Engineer: The target is an ArpU family transcriptional regulator from Bacilli.

Target sequence: MTLVPEINKKETKKNARAVLSQYRRLNRISERAPIDLKSPIITDMPRSGAQNGSQDAFLEWIDAEIERDAIVAALAKLGLVSRQILYYSFCDLEKRSNYEIGRLIGGYSDKNVEKLKAIALVEFADAYKKGKLLTLKK

Starting minibinder sequence: SYLEEAKAMLRELIENGDVQDLAEYEEGLDNILDYVRRESEAAGDLTPGELEAVKQLIRIALGEIFQAWEAAQ

The two are predicted to dock like this:
């Protein structure tokens, strides 16, 4: 018999979505080129934009880069399919439907993508900042 | 009709636990609207203007279903 508390999947997915939904904004603020998170081998791209001269804008830029990098680090820990699903859902320049994601990854229906995305969101929550987004059942 | 099909799709997502909050509803709605667009284009049964009108009816009806479900929780 295990005594490990069960994960509250509903709240855990909600937390993961809240963080992942910020990726596109954070990436724009940090002025970074998109990282090819769909590749089996991941490299972080060089910073491409000029820094704002204002101290408030500079601090916002640093905070955005730190938060964006935390998302990237968590995604990099995931298996390829999970990472690709979350990349196309939250990180790609275009929002992709589940149907499109299944076509882009290859061999997955929209219903399969739906189920795999739910799994991927929990995996992301576990990988992000040492499991900070995991919520346990009471 | 596309409207009735969209309603059935949302009810299924809710029943399966795939839609449990506003963020999941918005994603589900986008997927349903994408389905209707793809089916309409394959069938050639709606003009672009008719498709937009149907999509708007779907947004309204599905919003009402989600709000009613949310209130009942």
């Amino acid at each position: 018999m295990t005594l490990v508390p069960e994960i509250n999947k509903k709240e855990t997915k909600k937390n993961a979505r809240a963080v992942l939904s910020q990726y596109r904004r954070l990436n724009r603020i940090s002025e970074r080129a998109p990282i090819d998170l769909k590749s089996p081998i991941i490299t972080d791209m060089p910073r491409s934009g000029a820094q704002n001269g204002s101290q408030d804008a500079f601090l916002e830029w640093i905070d955005a880069e730190i938060e964006r990098d935390a998302i990237v680090a968590a995604l990099a820990k995931l298996g390829l399919v999970s990472r690709q699903i979350l990349y196309y859902s939250f990180c790609d320049l275009e929002k992709r439907s589940n149907y499109e994601i299944g076509r882009l990854i290859g061999g997955y229906s929209d219903k399969n993508v739906e189920k795999l995305k739910a799994i991927a969101l929990v995996e992301f929550a576990d990988a992000y900042k040492k499991g900070k987004l995991l919520t346990l059942k009471k | 009709s596309y409207l009735e099909e969209a309603k059935a799709m949302l009810r299924e997502l809710i029943e399966n636990g795939d839609v449990q909050d506003l963020a999941e509803y918005e994603e589900g709605l986008d997927n349903i609207l994408d389905y209707v667009r793809r089916e309409s284009e394959a069938a050639g049964d709606l003009t672009p203007g008719e498709l937009e009108a149907v999509k708007q009816l779907i947004r309204i009806a599905l919003g009402e279903i989600f709000q009613a479900w949310e209130a009942a929780q």

Analyst: All structures and effects on binding described here are computed predictions, not laboratory measurements.

Engineer: The first step is Glu24Gln, in the binder's second helix. How does it fare?

Analyst: It ranks lower than the start, which remains the working design. Binder Glu24 forms salt bridges with target Lys13 and Arg17, and also rests against that arginine. Glutamine keeps roughly the same shape but has no charge, and the variant cannot be placed reliably on the target. That suggests the negative charge matters beside these basic residues.

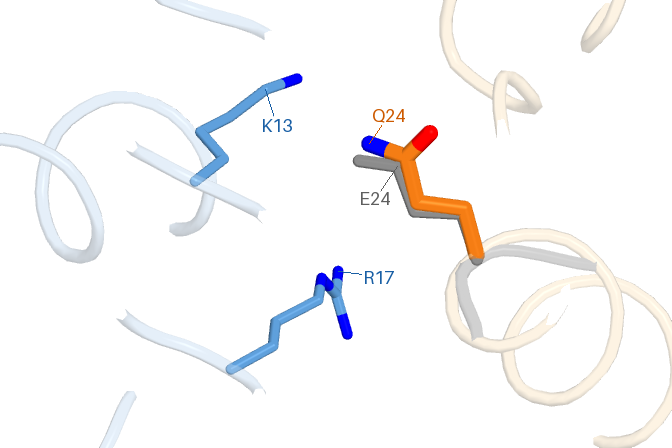
Glu24Gln laid onto the earlier design's pose, with the old side chain gray, the new one orange, and target Lys13 and Arg17 blue. Here and below, any dashes link polar atoms that lie close in one sampled model; the text counts only contacts that most of the models share.

Engineer: What about Leu13Lys, in the binder's first helix?

Analyst: That ranks far higher and becomes the working design. The leucine has no consistent contact with the target, whereas the new lysine forms a salt bridge with target Glu114. A close approach between binder Glu27 and that same glutamate, both negative, also disappears. The gain plausibly comes from giving an acidic target residue a complementary partner while easing a repulsion.

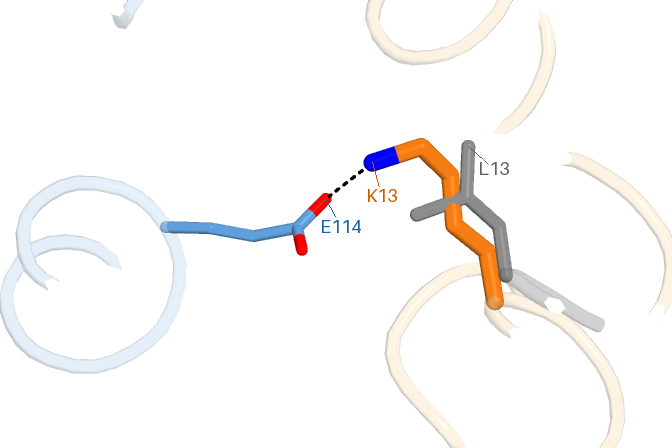
Leu13Lys on the binder, shown with target Glu114.

Engineer: With that lysine carried forward, what does Gln20Asp do in the loop between those helices?

Analyst: The ranking is about the same, so the working design keeps Gln20. Both side chains lie against target Lys10, and the aspartate adds a salt bridge to target Lys13. An extra ion pair need not be a net gain, perhaps because charged groups give up favorable interactions with water to form it.

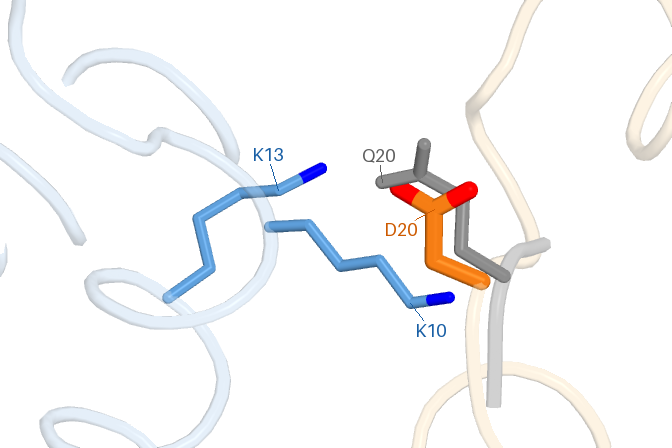
Gln20Asp beside target Lys10 and Lys13.

Engineer: Next is Glu27Trp, in the second helix.

Analyst: It ranks far lower and is set aside. Binder Glu27 makes salt bridges with target Arg17 and Lys117 and sits against the lysine. With tryptophan there, no dependable binding arrangement emerges. A bulky neutral ring cannot replace those charge pairs, though this step does not separate lost charge from added size.

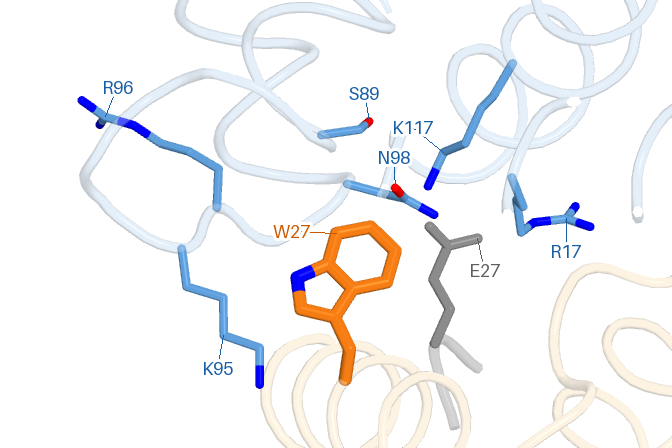
Glu27Trp among target residues including Arg17, Asn98 and Lys117.

Engineer: How does Glu24Gln do now that the binder carries Leu13Lys?

Analyst: It ranks far lower than the working design, so Glu24 stays. Removing the charge that pairs with target Lys13 and Arg17 again leaves the binder's placement uncertain. The added salt bridge to target Glu114 apparently cannot make up for that loss.

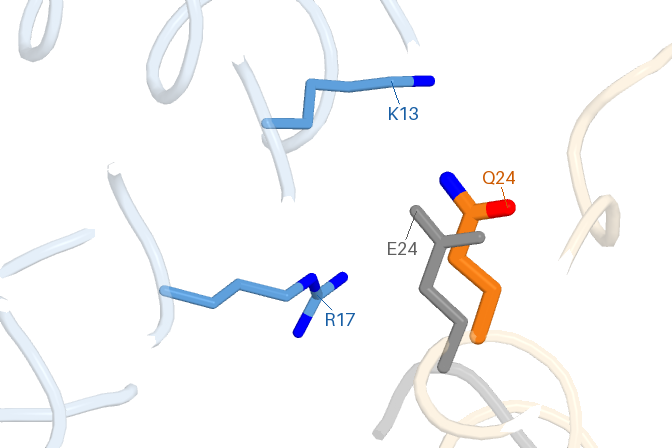
Glu24Gln shown with target Lys13 and Arg17.

Engineer: And Asn31Leu, further along the second helix?

Analyst: This variant ranks much lower and is not kept. Binder Asn31 nestles against target Asn98 and hydrogen bonds to its backbone. Leucine is similar in size, but its side chain cannot form hydrogen bonds, and the modelled complex becomes unreliable. The likely lesson is that this spot needs a polar group as well as a fitting shape.

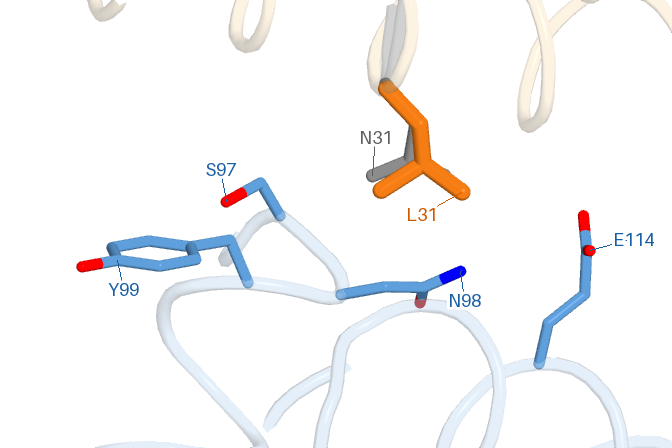
Asn31Leu laid onto the earlier design's pose, with target Ser97, Asn98, Tyr99 and Glu114.

Engineer: What happens with Lys13Asn in the binder's first helix?

Analyst: It ranks far lower, and the lysine is retained. The working design's salt bridge to target Glu114 uses a long, positive side chain. Asparagine is short and neutral, and gives no trustworthy placement. Since leucine also ranks well below lysine here, charge and reach seem to count for more than simply being polar.

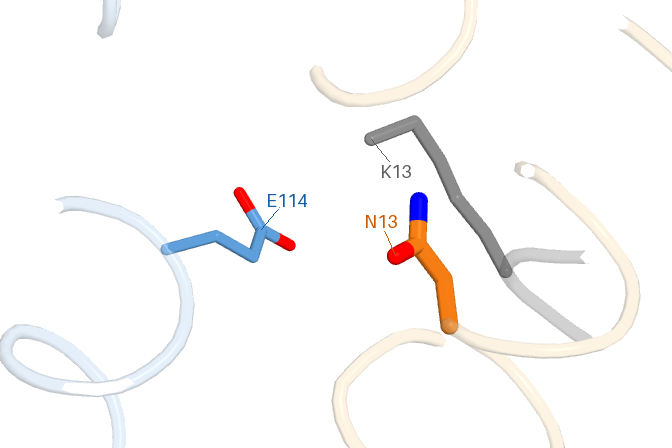
Lys13Asn on the binder, with target Glu114.

Engineer: The next mutation is Glu5Asp, near the beginning of the first helix.

Analyst: The ranking is essentially unchanged, and Glu5 stays. Neither side chain has a lasting contact with the target. Shortening a residue away from the interface while keeping its charge appears to matter little here.

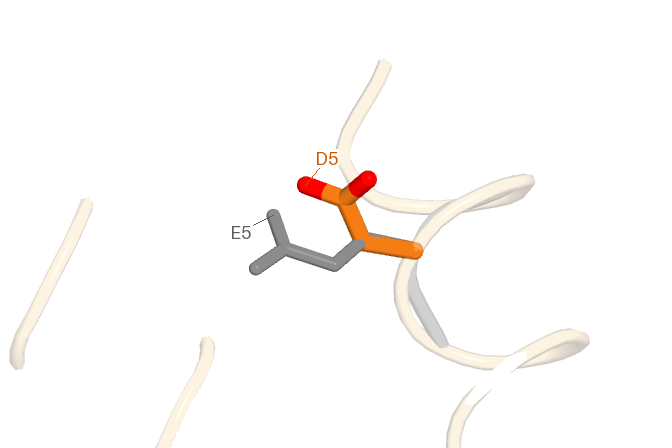
Glu5Asp, with no target residue close enough to be drawn.

Engineer: What does Gly17Glu do, in the loop after the first helix?

Analyst: It ranks higher and joins the working design. Both the glycine and the glutamate only graze target Lys13, so contacts at this position do not explain the gain. Next door, binder Asp18 now settles against target Lys115. Replacing a flexible glycine may favor a useful loop shape, but that is an inference.

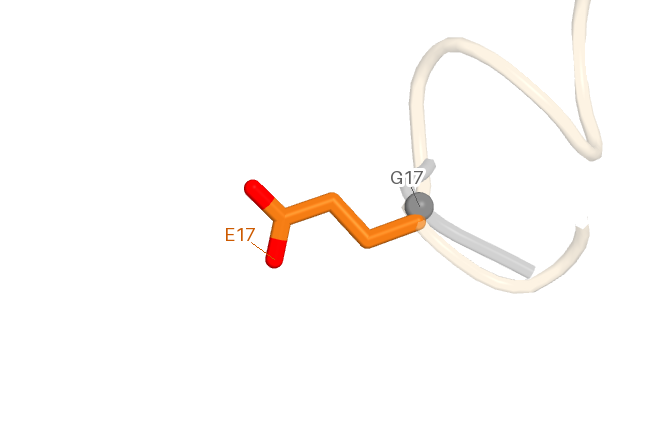
Gly17Glu, with no target residue near enough to show.

Engineer: From that design, how does Glu39Ala in the second helix turn out?

Analyst: Far lower in the ranking, so Glu39 is kept. The glutamate has no steady partner on the target, yet the alanine variant cannot be positioned with confidence. The contacts offer no explanation. An effect on the binder's own structure or overall charge is possible.

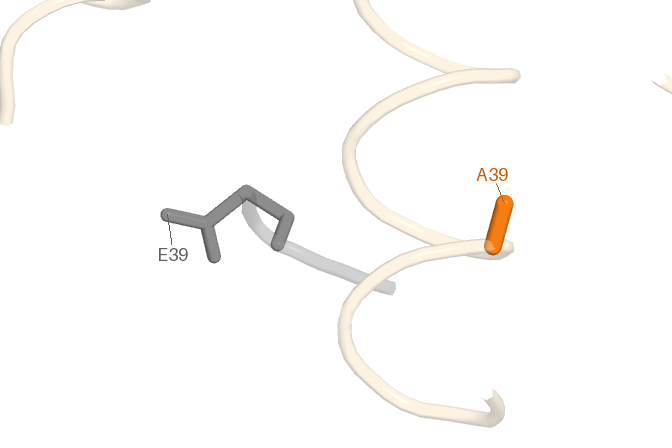
Glu39Ala laid onto the earlier design's pose, with no target residue close enough to be drawn.

Engineer: Back in the loop, what about Asp18Lys?

Analyst: That ranks far lower and is dropped. Binder Asp18 has mixed surroundings: it touches target Glu114 and Lys115, sitting close to the like charge of the first and forming a salt bridge with the second. With lysine, the prediction settles on no reliable complex. Reversing the charge might suit the target's glutamate, but it probably trades attraction to the target's lysine for repulsion.

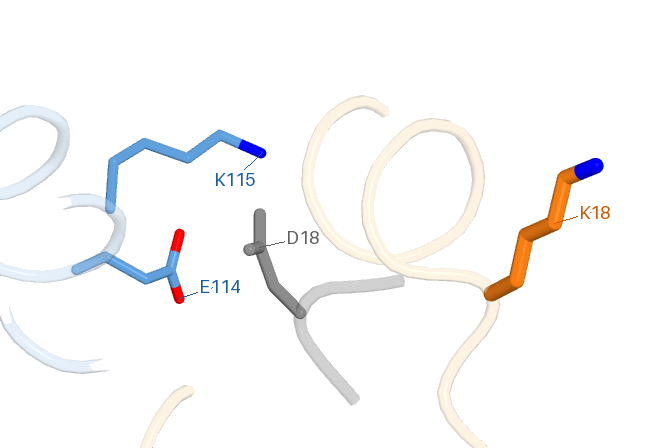
Asp18Lys laid onto the earlier design's pose, beside target Glu114 and Lys115.

Engineer: Where does Ala23Lys, early in the binder's second helix, come out?

Analyst: It ranks far lower, so the working design keeps Ala23. The small alanine only brushes target Arg17, and with lysine in its place the binder has no dependable position on the target. A long, positive side chain may crowd or repel that arginine, which is also the partner of binder Glu24 and Glu27.

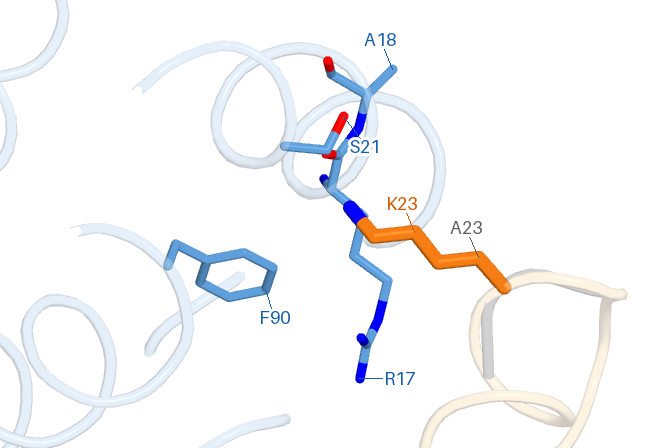
Ala23Lys laid onto the earlier design's pose, with target Arg17, Ala18, Ser21 and Phe90.

Engineer: And Gln20Glu, in the loop before that helix?

Analyst: It ranks much lower, leaving Gln20 in place. In the current working design, that glutamine lies against target Lys10 and hydrogen bonds to target Lys13. Glutamate keeps the first contact but loses the hydrogen bond, with no salt bridge to replace it. Negative charge alone is an unlikely cause, since aspartate makes little difference in the earlier step. Side-chain geometry may matter, or the loop may tolerate another acid less well now that it carries Glu17.

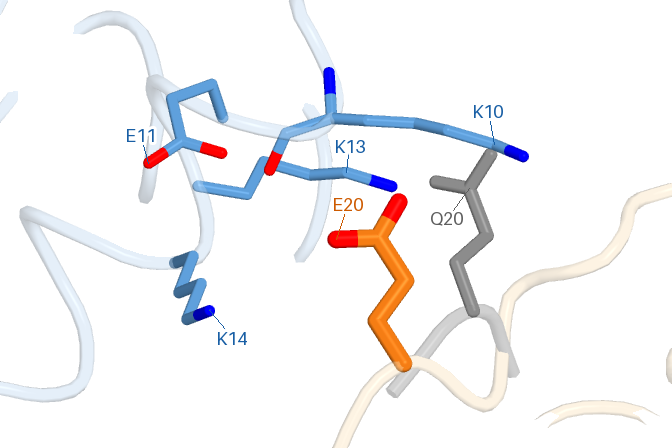
Gln20Glu with target Lys10, Glu11, Lys13 and Lys14.

Engineer: How does Asp18Tyr, in the same loop, compare with the working design?

Analyst: It ranks higher and is carried forward. Tyrosine gives up the salt bridge to target Lys115, but removes the like charge beside target Glu114, still lies against both residues, and reaches target Ala118 as well. Elsewhere, binder Glu17 gains a backbone hydrogen bond with target Lys13, while binder Glu27 loses its close packing against target Lys117 but keeps the salt bridge. A broad, neutral ring probably suits this patch because it can cover the carbon-rich parts of the target helix without repelling either charge.

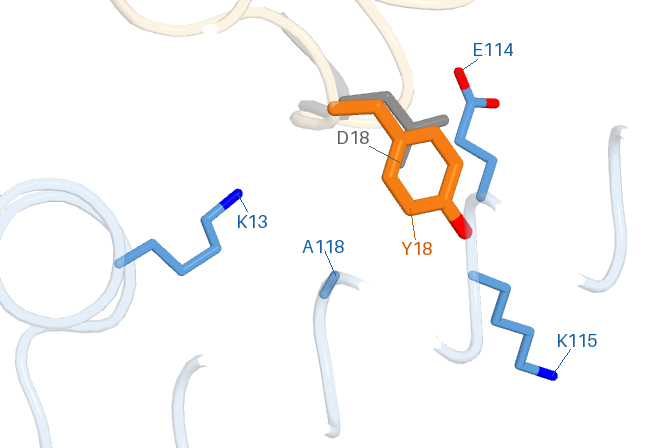
Asp18Tyr shown with target Lys13, Glu114, Lys115 and Ala118.

Engineer: What does Asp30Ile do in the second helix?

Analyst: The variant ranks far lower, so Asp30 remains. The aspartate forms a salt bridge with target Lys95. Isoleucine instead leans against target Lys95 and Ser97, and the binder shifts on the target. Binder Asp21 now touches target Lys14, and binder Glu27 presses against target Arg17 and Phe90. However, binder Glu17 loses its backbone hydrogen bond, and binder Tyr18 comes away from target Glu114 and Lys115. The salt bridge may help hold the orientation that lets the loop engage.

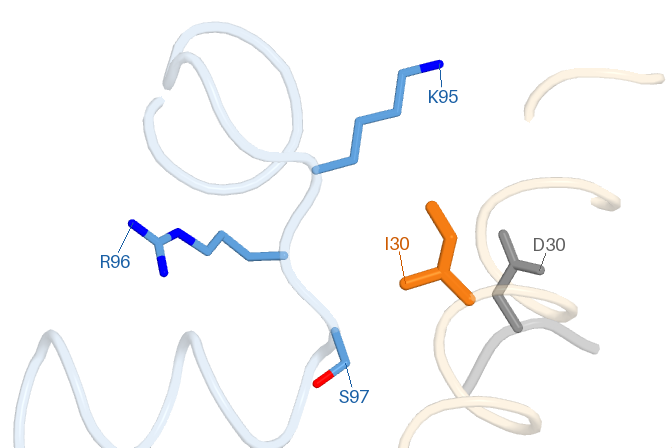
Asp30Ile beside target Lys95, Arg96 and Ser97.

Engineer: What about Glu27His, in the same helix?

Analyst: It ranks far lower and is not adopted. Binder Glu27 pairs with target Arg17 and Lys117, whereas the histidine variant has no well-defined placement. Histidine is smaller than tryptophan and mostly neutral, so the shared loss of negative charge is a reasonable explanation for both results, although either ring might also fit poorly.

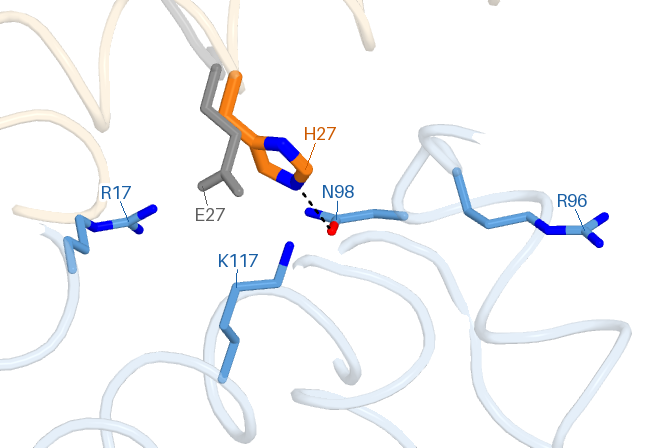
Glu27His with target Arg17, Arg96, Asn98 and Lys117.

Engineer: Which design ranks highest overall?

Analyst: The one carrying Leu13Lys+Gly17Glu+Asp18Tyr. It ranks far higher than the start, and its interface is predicted with confidence.

Final sequence: SYLEEAKAMLREKIENEYVQDLAEYEEGLDNILDYVRRESEAAGDLTPGELEAVKQLIRIALGEIFQAWEAAQ

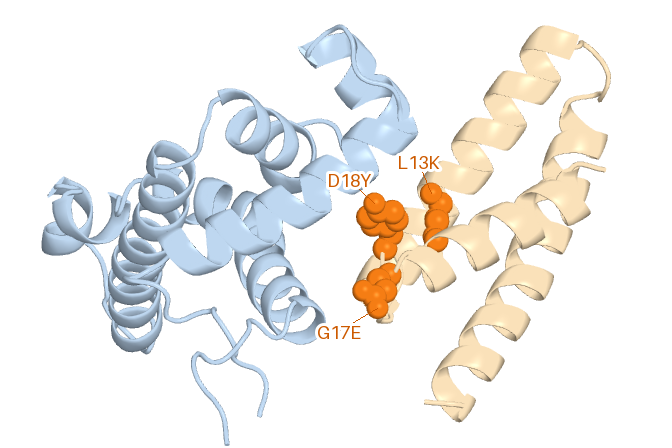
The whole final complex, with the target pale blue, the binder pale orange, and side chains that differ from the start as orange spheres.

Engineer: So what does this target want from a binder?

Analyst: The predictions favor charges matched locally to a mostly basic surface. On the binder's second helix, that means acids: Glu24 for target Lys13 and Arg17, Glu27 for target Arg17 and Lys117, and Asp30 for target Lys95. Binder Asn31 supplies a hydrogen bond to the backbone of target Asn98. Binder Asp34 and Arg38 meet target Ser97 and Tyr99 respectively, though no step tests them.

On the binder's first helix, the predictions favor a long, positive side chain at position 13, facing target Glu114. In its loop, they favor glutamate over glycine at 17, tyrosine at 18 to cover target Glu114, Lys115 and Ala118, and glutamine over glutamate at 20.

They argue against neutralizing the acids at binder positions 24, 27 and 30, putting a hydrophobic side chain at 31, or placing lysine at 18 or 23. They also favor keeping binder Glu39, even though it has no steady contact with the target.